The target is a DUF5655 domain-containing protein.

Target sequence: MALTRESFREEISKSSTFSNIFNKCSPDLQELLINLAVELSPYSCNEEGYVKNMTETSVRFEKPYLTGRKRQNYCMLTLRPKQKYIIVDVRTDGRPISSEILIPKNLGNRYNGGFEWHCFIIEDEREIEEAVRLVSKFYKG

Starting nanobody, numbered sequentially along the chain: QLQLVESGGGLVQAGGSMRLSCAASRNVNRDPVGWHRQAPGKQRELVAKIRYEWINYADSVKGRFTISRDNTKNTVYLQMNSLKVEDTAVYYCAAYVTSEKRWYWGQGTQVTVSS

Predicted starting complex, target first:
């Protein structure tokens, strides 16, 4: 089932840990997360829904595994209520990532299971399209 | 309605140092701001960009140049060390104002590195 704004809000409400930080966010930051997650949902295979992939601060998105393996975490959205932005982490595995308006930072291969990851921030709805363009490249591969 | 004014350029000997400043007419703390340069006969290239604590550098300047900002002065700096003749260019400050989906550019400041 495709993720909608309403269904994602329901997923958040079912997560006792993630709902705490979500409810501390400004309305604008809440909407930013929801809209970003909905736009990213085509690049996600969170088969059991999003609750099991919600932490105290973050929502994880999974991608198809290489042959013979389970799904793998490849993108993470972390709320920063005081700073009023979202940190977007994406598993890049050595592939290049660049943007004219976003600033990816290389996290190296010591992060999250020894795989190379990059992160960047978004704080405005106008940045979602570019964020999705960057993240979606790493969903297949 | 954003104005960017570069300063600090000039003539410097190879191996020397120079600091460029980019003063913004209003707060751009949340927007990507960077330095680009254009040498005679070459295309304009990114040198460095910063947003909050997130920074990118061109490979050709890594380890020699440092971008930083002073949010209380709405100013972004480019500290250039170990300068080479090939760093000679007009340096432009540029900001991408996210709310407007628009780039703003300064008029540029000349940096000339003599051997």
């Amino acid at each position: 089932m495709a993720l909608t704004r309403e269904s994602f809000r329901e997923e958040i409400s079912k997560s006792s840990t993630f709902s705490n930080i979500f409810n501390k966010c400004s309305p604008d930051l809440q909407e930013l997360l929801i809209n970003l997650a909905v736009e990213l949902s085509p690049y996600s295979c969170n088969e059991e829904g999003y609750v099991k992939n919600m932490t105290e601060t973050s929502v994880r998105f999974e991608k198809p595994y290489l042959t013979g393996r389970k799904r793998q975490n490849y993108c993470m959205l972390t709320l920063r209520p005081k700073q009023k932005y979202i940190i977007v982490d994406v598993r890049t595995d050595g592939r290049p990532i660049s943007s004219e308006i976003l600033i990816p930072k290389n996290l190296g291969n010591r992060y999250n299971g020894g795989f190379e990851w990059h992160c960047f921030i978004i704080e405005d709805e106008r940045e979602i399209e570019e964020a999705v363009r960057l993240v979606s490249k790493f969903y297949k591969g | 309605q954003l104005q960017l004014v570069e300063s600090g350029g000039g003539l410097v000997q190879a191996g020397g140092s120079m600091r460029l400043s980019c003063a913004a007419s209003r707060n751009v703390n949340r927007d990507p701001v960077g330095w680009h340069r254009q040498a005679p006969g070459k295309q304009r290239e990114l040198v460095a960009k910063i947003r909050y604590e997130w920074i990118n550098y061109a490979d050709s300047v890594k380890g020699r140049f440092t971008i930083s900002r002073d949010n209380t002065k709405n100013t972004v700096y480019l500290q250039m060390n170990s300068l080479k003749v090939e760093d000679t260019a007009v340096y432009y400050c540029a900001a991408y104002v996210t709310s407007e989906k628009r780039w703003y550019w300064g008029q540029g400041t000349q940096v000339t590195v003599s051997s």

All structures here are computed models of binder and target together, so every outcome is a prediction and none is a measurement.

Carrying R30G, the binder probably binds more weakly than the starting design, which remains the reference, the best design so far and the base for each new swap. Binder R30, in CDR1, lies against target E123 and forms a salt bridge with it. Glycine offers neither the charge nor the reach, and the variant cannot be placed reliably on the target. The lost charge pair is a plausible cause.

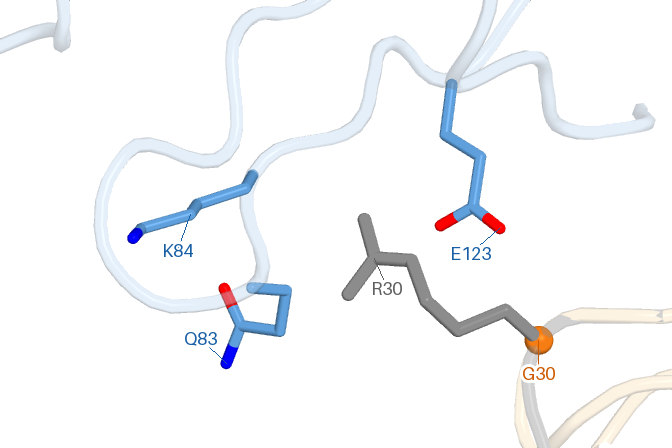
R30G beside target Q83, K84 and E123, with the old side chain in gray, the new one in orange and target residues in blue. Throughout, dashed lines are the polar contacts of just the one model drawn; only those that persist from model to model count as bonds in the text.

Modeling suggests that, upon Y96E, the binder loses affinity for the target. In the reference, Y96 of CDR3 rests on target I101, a hydrophobic loop residue. Glutamate would put a charge beside this nonpolar side chain, presumably a poor substitute for an aromatic ring. No dependable binding mode emerges, and tyrosine stays.

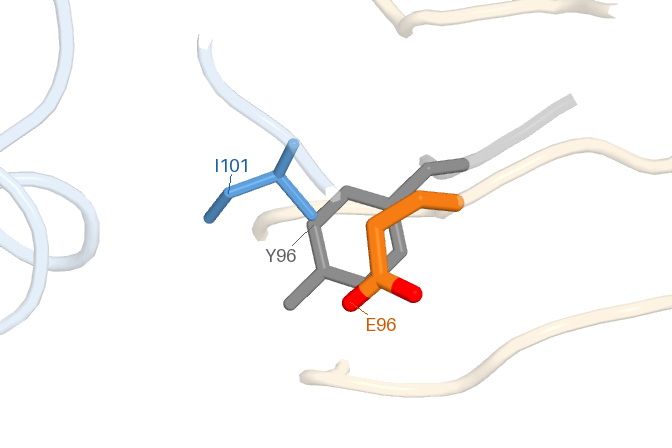
Y96E shown with target I101.

The T98A variant is predicted to be a better binder than the reference. Binder T98, in CDR3, touches target D124 and E127 and hydrogen-bonds to E127. Alanine keeps both neighbors but gives up the bond. A small side chain may simply fit better here, and the hydroxyl's bond may not repay the cost of shedding its water. T98A is carried forward.

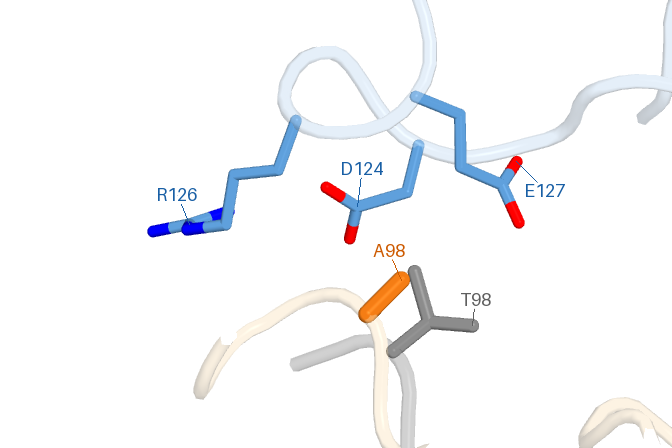
T98A among target D124, R126 and E127.

With Y96I, interaction with the target is expected to be strongly disfavored. The binder's ring against target I101 gives way to a branched aliphatic group, and the complex can no longer be modeled with confidence. Since isoleucine is itself nonpolar, hydrophobicity alone seems insufficient, and the length or flat face of tyrosine may be what counts. The swap is dropped.

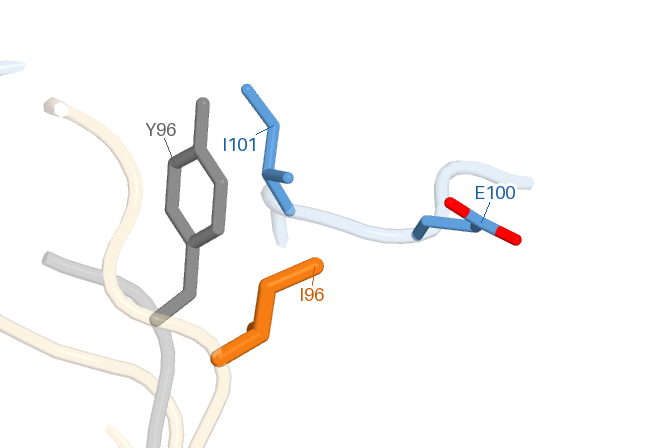
Y96I beside target E100 and I101.

The A98G variant's predicted grip on the target is far looser than before. Glycine removes the methyl group of binder A98, which sits against target D124 and E127, and leaves the binding mode uncertain. Alanine now outperforms both a larger and a smaller residue. Its methyl may fill a shallow space, or glycine may make CDR3 too flexible. A98 stays.

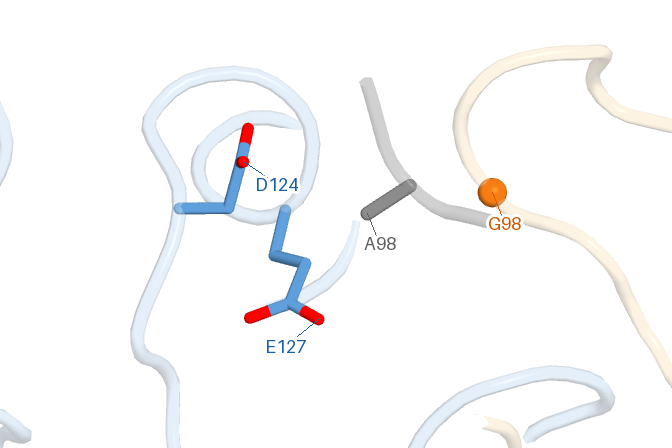
A98G next to target D124 and E127.

W54Y in the binder likely makes a far better binder than the reference. W54, in CDR2, spreads over target I87, I103, K105, C119 and I121, a largely nonpolar patch built mostly from strands. Tyrosine covers the same patch except for I87. The contacts alone do not explain so large a gain, although the smaller ring may settle more comfortably. Y54 joins A98 in the reference.

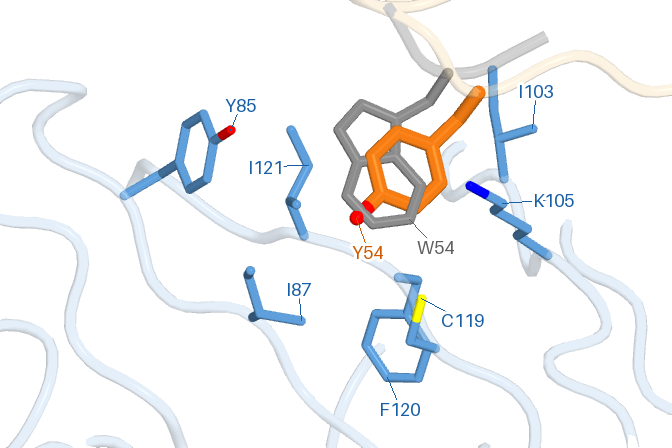
W54Y with target Y85, I87, I103, K105, C119, F120 and I121.

Carrying S99D, the binder is probably much weaker than the reference. Binder S99, in CDR3, hydrogen-bonds through its backbone to target R126, on a helix. Aspartate preserves that bond and also leans on the arginine, so the contacts give no evident reason for the loss. One possibility is repulsion from the nearby target acids D124 and E127. Serine is retained.

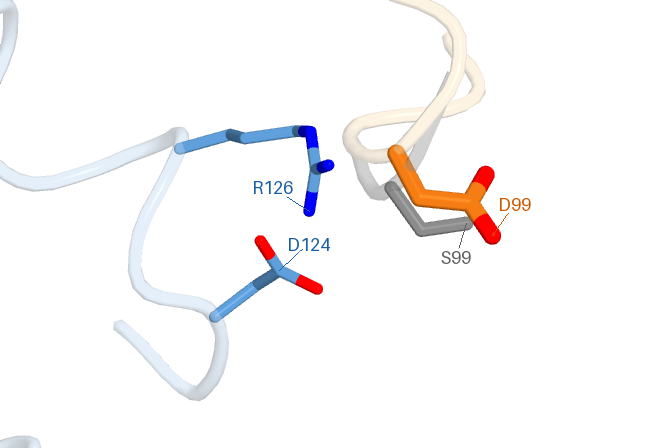
S99D near target D124 and R126.

Modeling suggests that, upon P32T/W103F, the binder gains affinity. In CDR1, P32 only grazes target I101 and I103, whereas threonine sits against both and hydrogen-bonds to the backbone of I101. In CDR3, phenylalanine keeps the contact that W103 makes with target I101. Elsewhere, binder R51 loses its packing against target E123. The new hydrogen bond is an appealing explanation, but this step cannot apportion credit between the swaps. Both are carried forward.

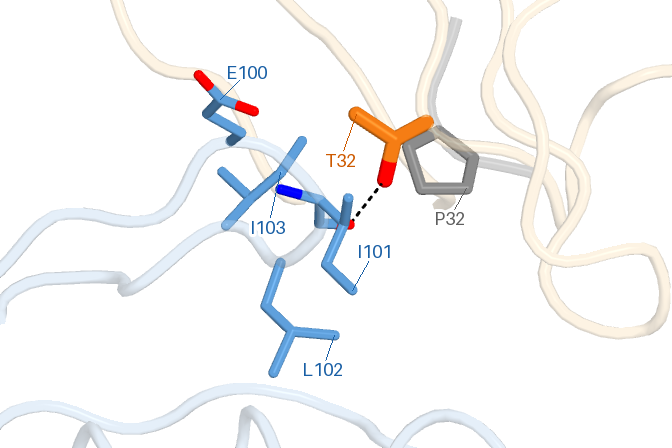
P32T alongside target E100, I101, L102 and I103.

The K101R variant is predicted to be about as good a binder as the reference. Either side chain at this CDR3 position lies against target R126. Both are long and positively charged, and the unchanged contact suggests that this spot does little to distinguish them. The reference keeps K101.

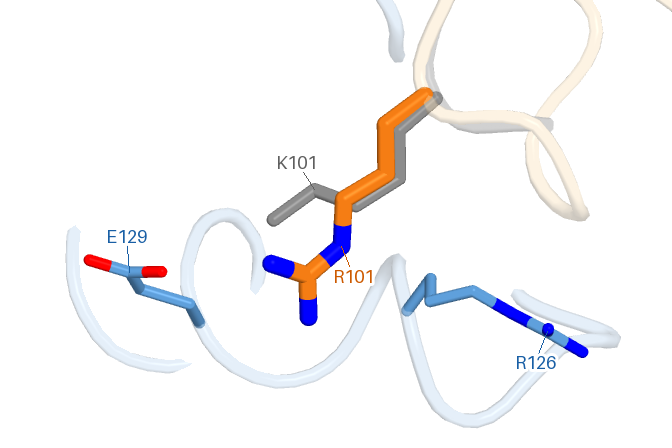
K101R with target R126 and E129.

With Y52V, interaction with the target is expected to be disfavored. Binder Y52, in CDR2, contacts target Y85, I121 and E123 and hydrogen-bonds to E123, serving both the nonpolar and polar parts of this surface. Valine reaches only I121. Binder R30 gains a hydrogen bond to the backbone of target Q83, and binder K101 a salt bridge to target E129, but these apparently fail to compensate. Y52 remains.

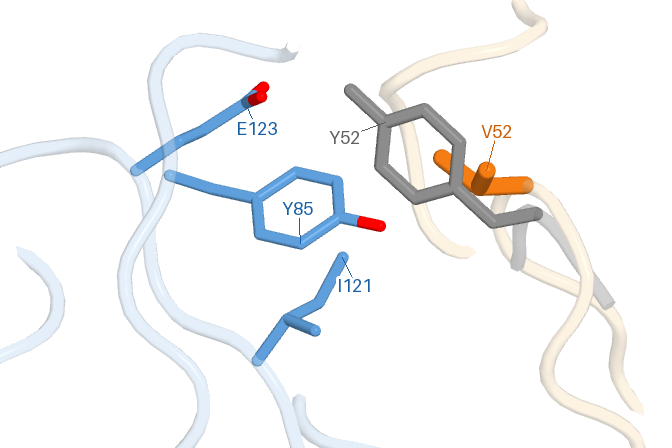
Y52V facing target Y85, I121 and E123.

The R30Y variant's modeled grip is far looser than that of the reference. Tyrosine still touches target E123 but cannot form arginine's salt bridge. Binder R51 also loses its hydrogen bond to the backbone of target I121 while gaining packing against E123, and binder K101 pairs with target E129. Taken with R30G, this suggests that position 30 needs positive charge and that bulk is no replacement. The swap is discarded.

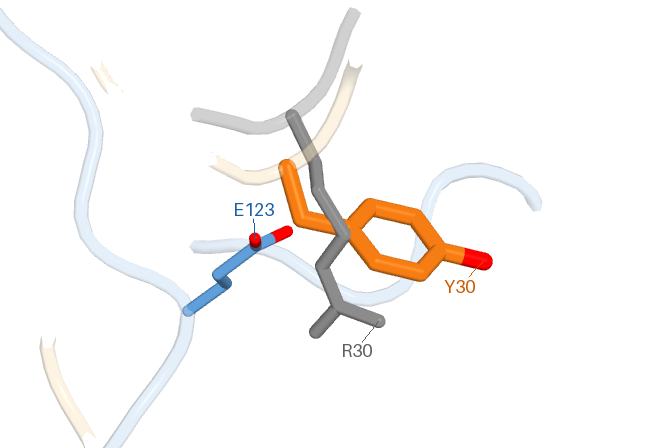
R30Y shown with target E123.

T32I in the binder likely gives a poorer binder than the reference. Isoleucine keeps the contacts with target I101 and I103 and adds L102, but it has no hydroxyl to bond with the backbone of I101. Binder R51 again trades its bond to the backbone of target I121 for packing against E123. Wider nonpolar contact appears to be worth less here than these hydrogen bonds, and T32 stays.

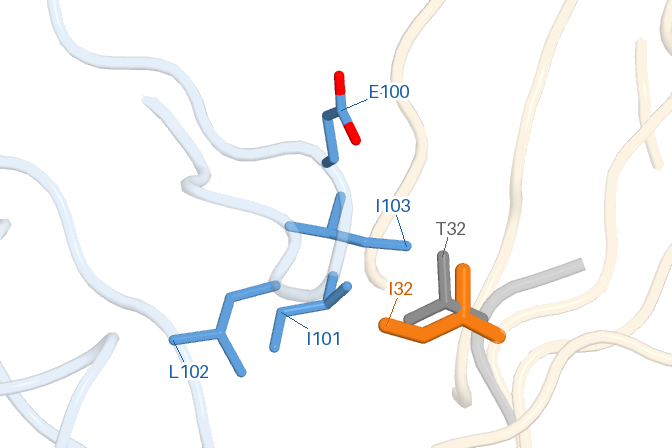
T32I alongside target E100, I101, L102 and I103.

Carrying N56E/A98T, the binder is probably weaker than the reference. N56, in CDR2, rests on target I103 and hydrogen-bonds to the backbone of P104. Glutamate, which lacks the amide donor, only brushes those residues. Threonine at binder position 98 restores the bond to target E127 and touches R126 as well as D124. Threonine has already fared worse than alanine there, so the cost of N56E itself is uncertain. Neither swap is kept.

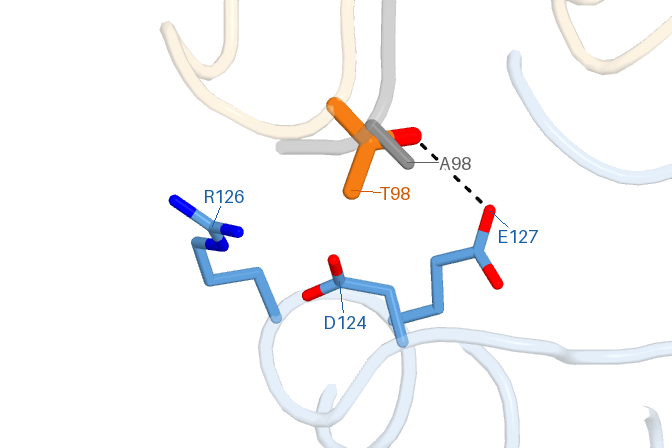
A98T among target D124, R126 and E127.

Modeling suggests that, upon Y52N/Y96S, the binder loses a great deal of affinity. Short polar side chains replace the ring that spans target Y85, I121 and E123 and the ring that covers target I101. No trustworthy arrangement of the complex results. Both binder positions are sensitive in earlier steps, so either swap could contribute. The reference is unchanged.

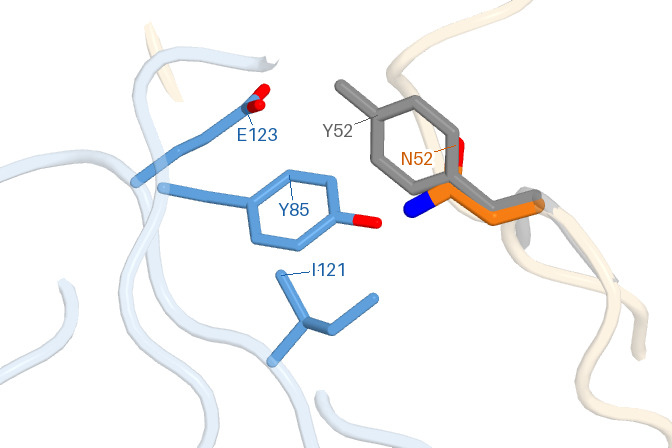
Y52N, with the variant overlaid on the earlier design's pose, near target Y85, I121 and E123.

The Y52T/Y96V variant is predicted to be a far worse binder than the reference. The same binder tyrosines give way to short, branched residues, and the variant's position on the target is again unresolved. These side chains probably lack the reach to span target Y85, I121 and E123 or to cover target I101, though this step cannot separate their effects. Both swaps are dropped.

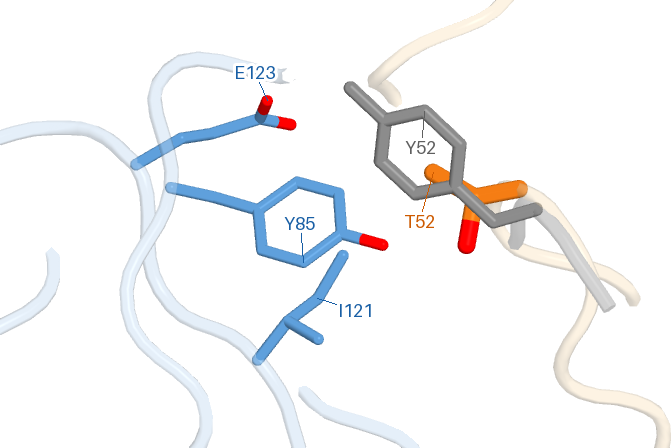
Y52T facing target Y85, I121 and E123.

With Y96V alone, interaction with the target is expected to be strongly disfavored. Even with binder Y52 intact, removing the ring that meets target I101 leaves no reliable binding mode. Y96V could therefore account for the preceding result by itself. It also echoes Y96I in suggesting that an aliphatic group cannot stand in for this tyrosine, which stays.

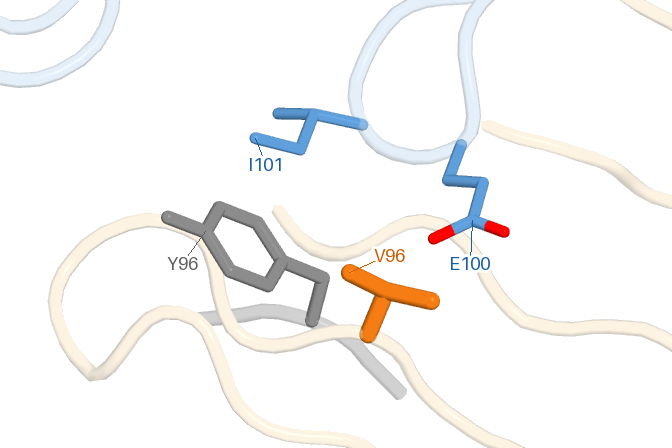
Y96V beside target E100 and I101.

The Y54V/E100Y variant's computed grip is far looser than that of the reference. Valine at binder position 54 keeps target I103 but loses K105, C119 and I121, and binder N56 ceases to rest on I103. Binder position 100, in CDR3, has no consistent contact with the target as either glutamate or tyrosine. The uncovered patch makes Y54V the likelier cause, although neither swap is tested alone. Neither is adopted.

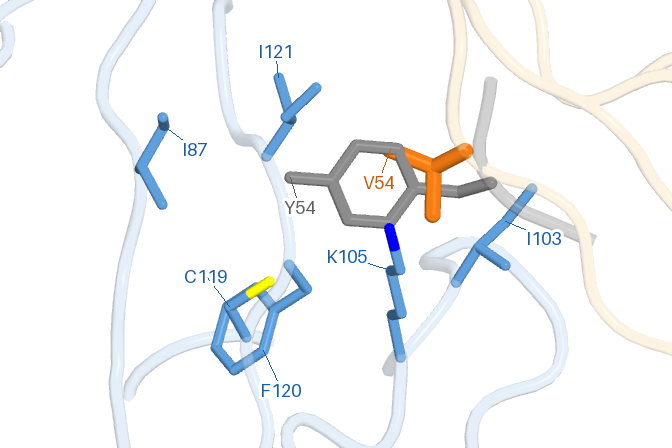
Y54V with target I87, I103, K105, C119, F120 and I121.

The best design overall carries P32T/W54Y/T98A/W103F. It is predicted to bind far better than the starting nanobody, and its interface is modeled with confidence.

Final sequence: QLQLVESGGGLVQAGGSMRLSCAASRNVNRDTVGWHRQAPGKQRELVAKIRYEYINYADSVKGRFTISRDNTKNTVYLQMNSLKVEDTAVYYCAAYVASEKRFYWGQGTQVTVSS

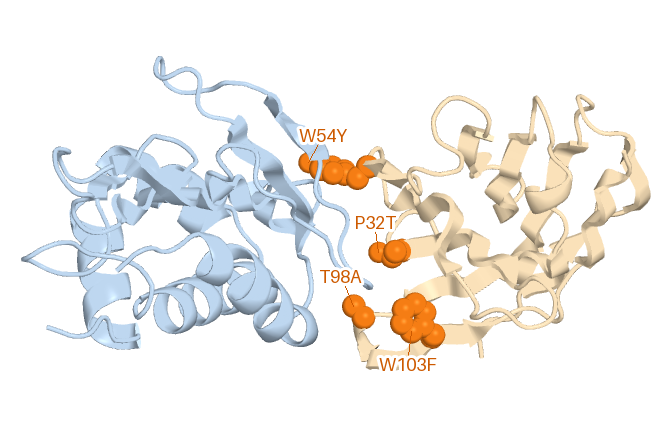
The whole final complex, with the target in pale blue, the binder in pale orange and the side chains that differ from the start as orange spheres.

Against this target, the predictions favor aromatic rings over the nonpolar surfaces. Binder Y54 covers target I103, K105, C119 and I121, and does much better there than tryptophan. Binder Y52 spans target Y85 and I121 while bonding to E123. Binder Y96 meets target I101 and tolerates none of the replacements tried, despite its modest contact. Binder F103 shares that isoleucine, though its own benefit is not isolated.

Around these rings, the favored binder offers positive charge to the target's acids and hydrogen bonds to its backbone. Binder R30 pairs with target E123, and binder R51 with target E123 and E127. The target backbone is engaged at I101 by binder T32, at S99 and L102 by binder K49, at P104 by binder N56 and at I121 by binder R51. K49 and R51 are never varied, so their importance rests on modeled contacts alone. Binder position 98 does best with alanine, and position 101 accepts lysine or arginine.

The predictions disfavor shortening the binder's tyrosines at 52, 54 and 96, removing the charge at 30, exchanging the threonine at 32 for isoleucine, placing glycine or threonine at 98, and bringing aspartate to 99 near the target's own acidic residues.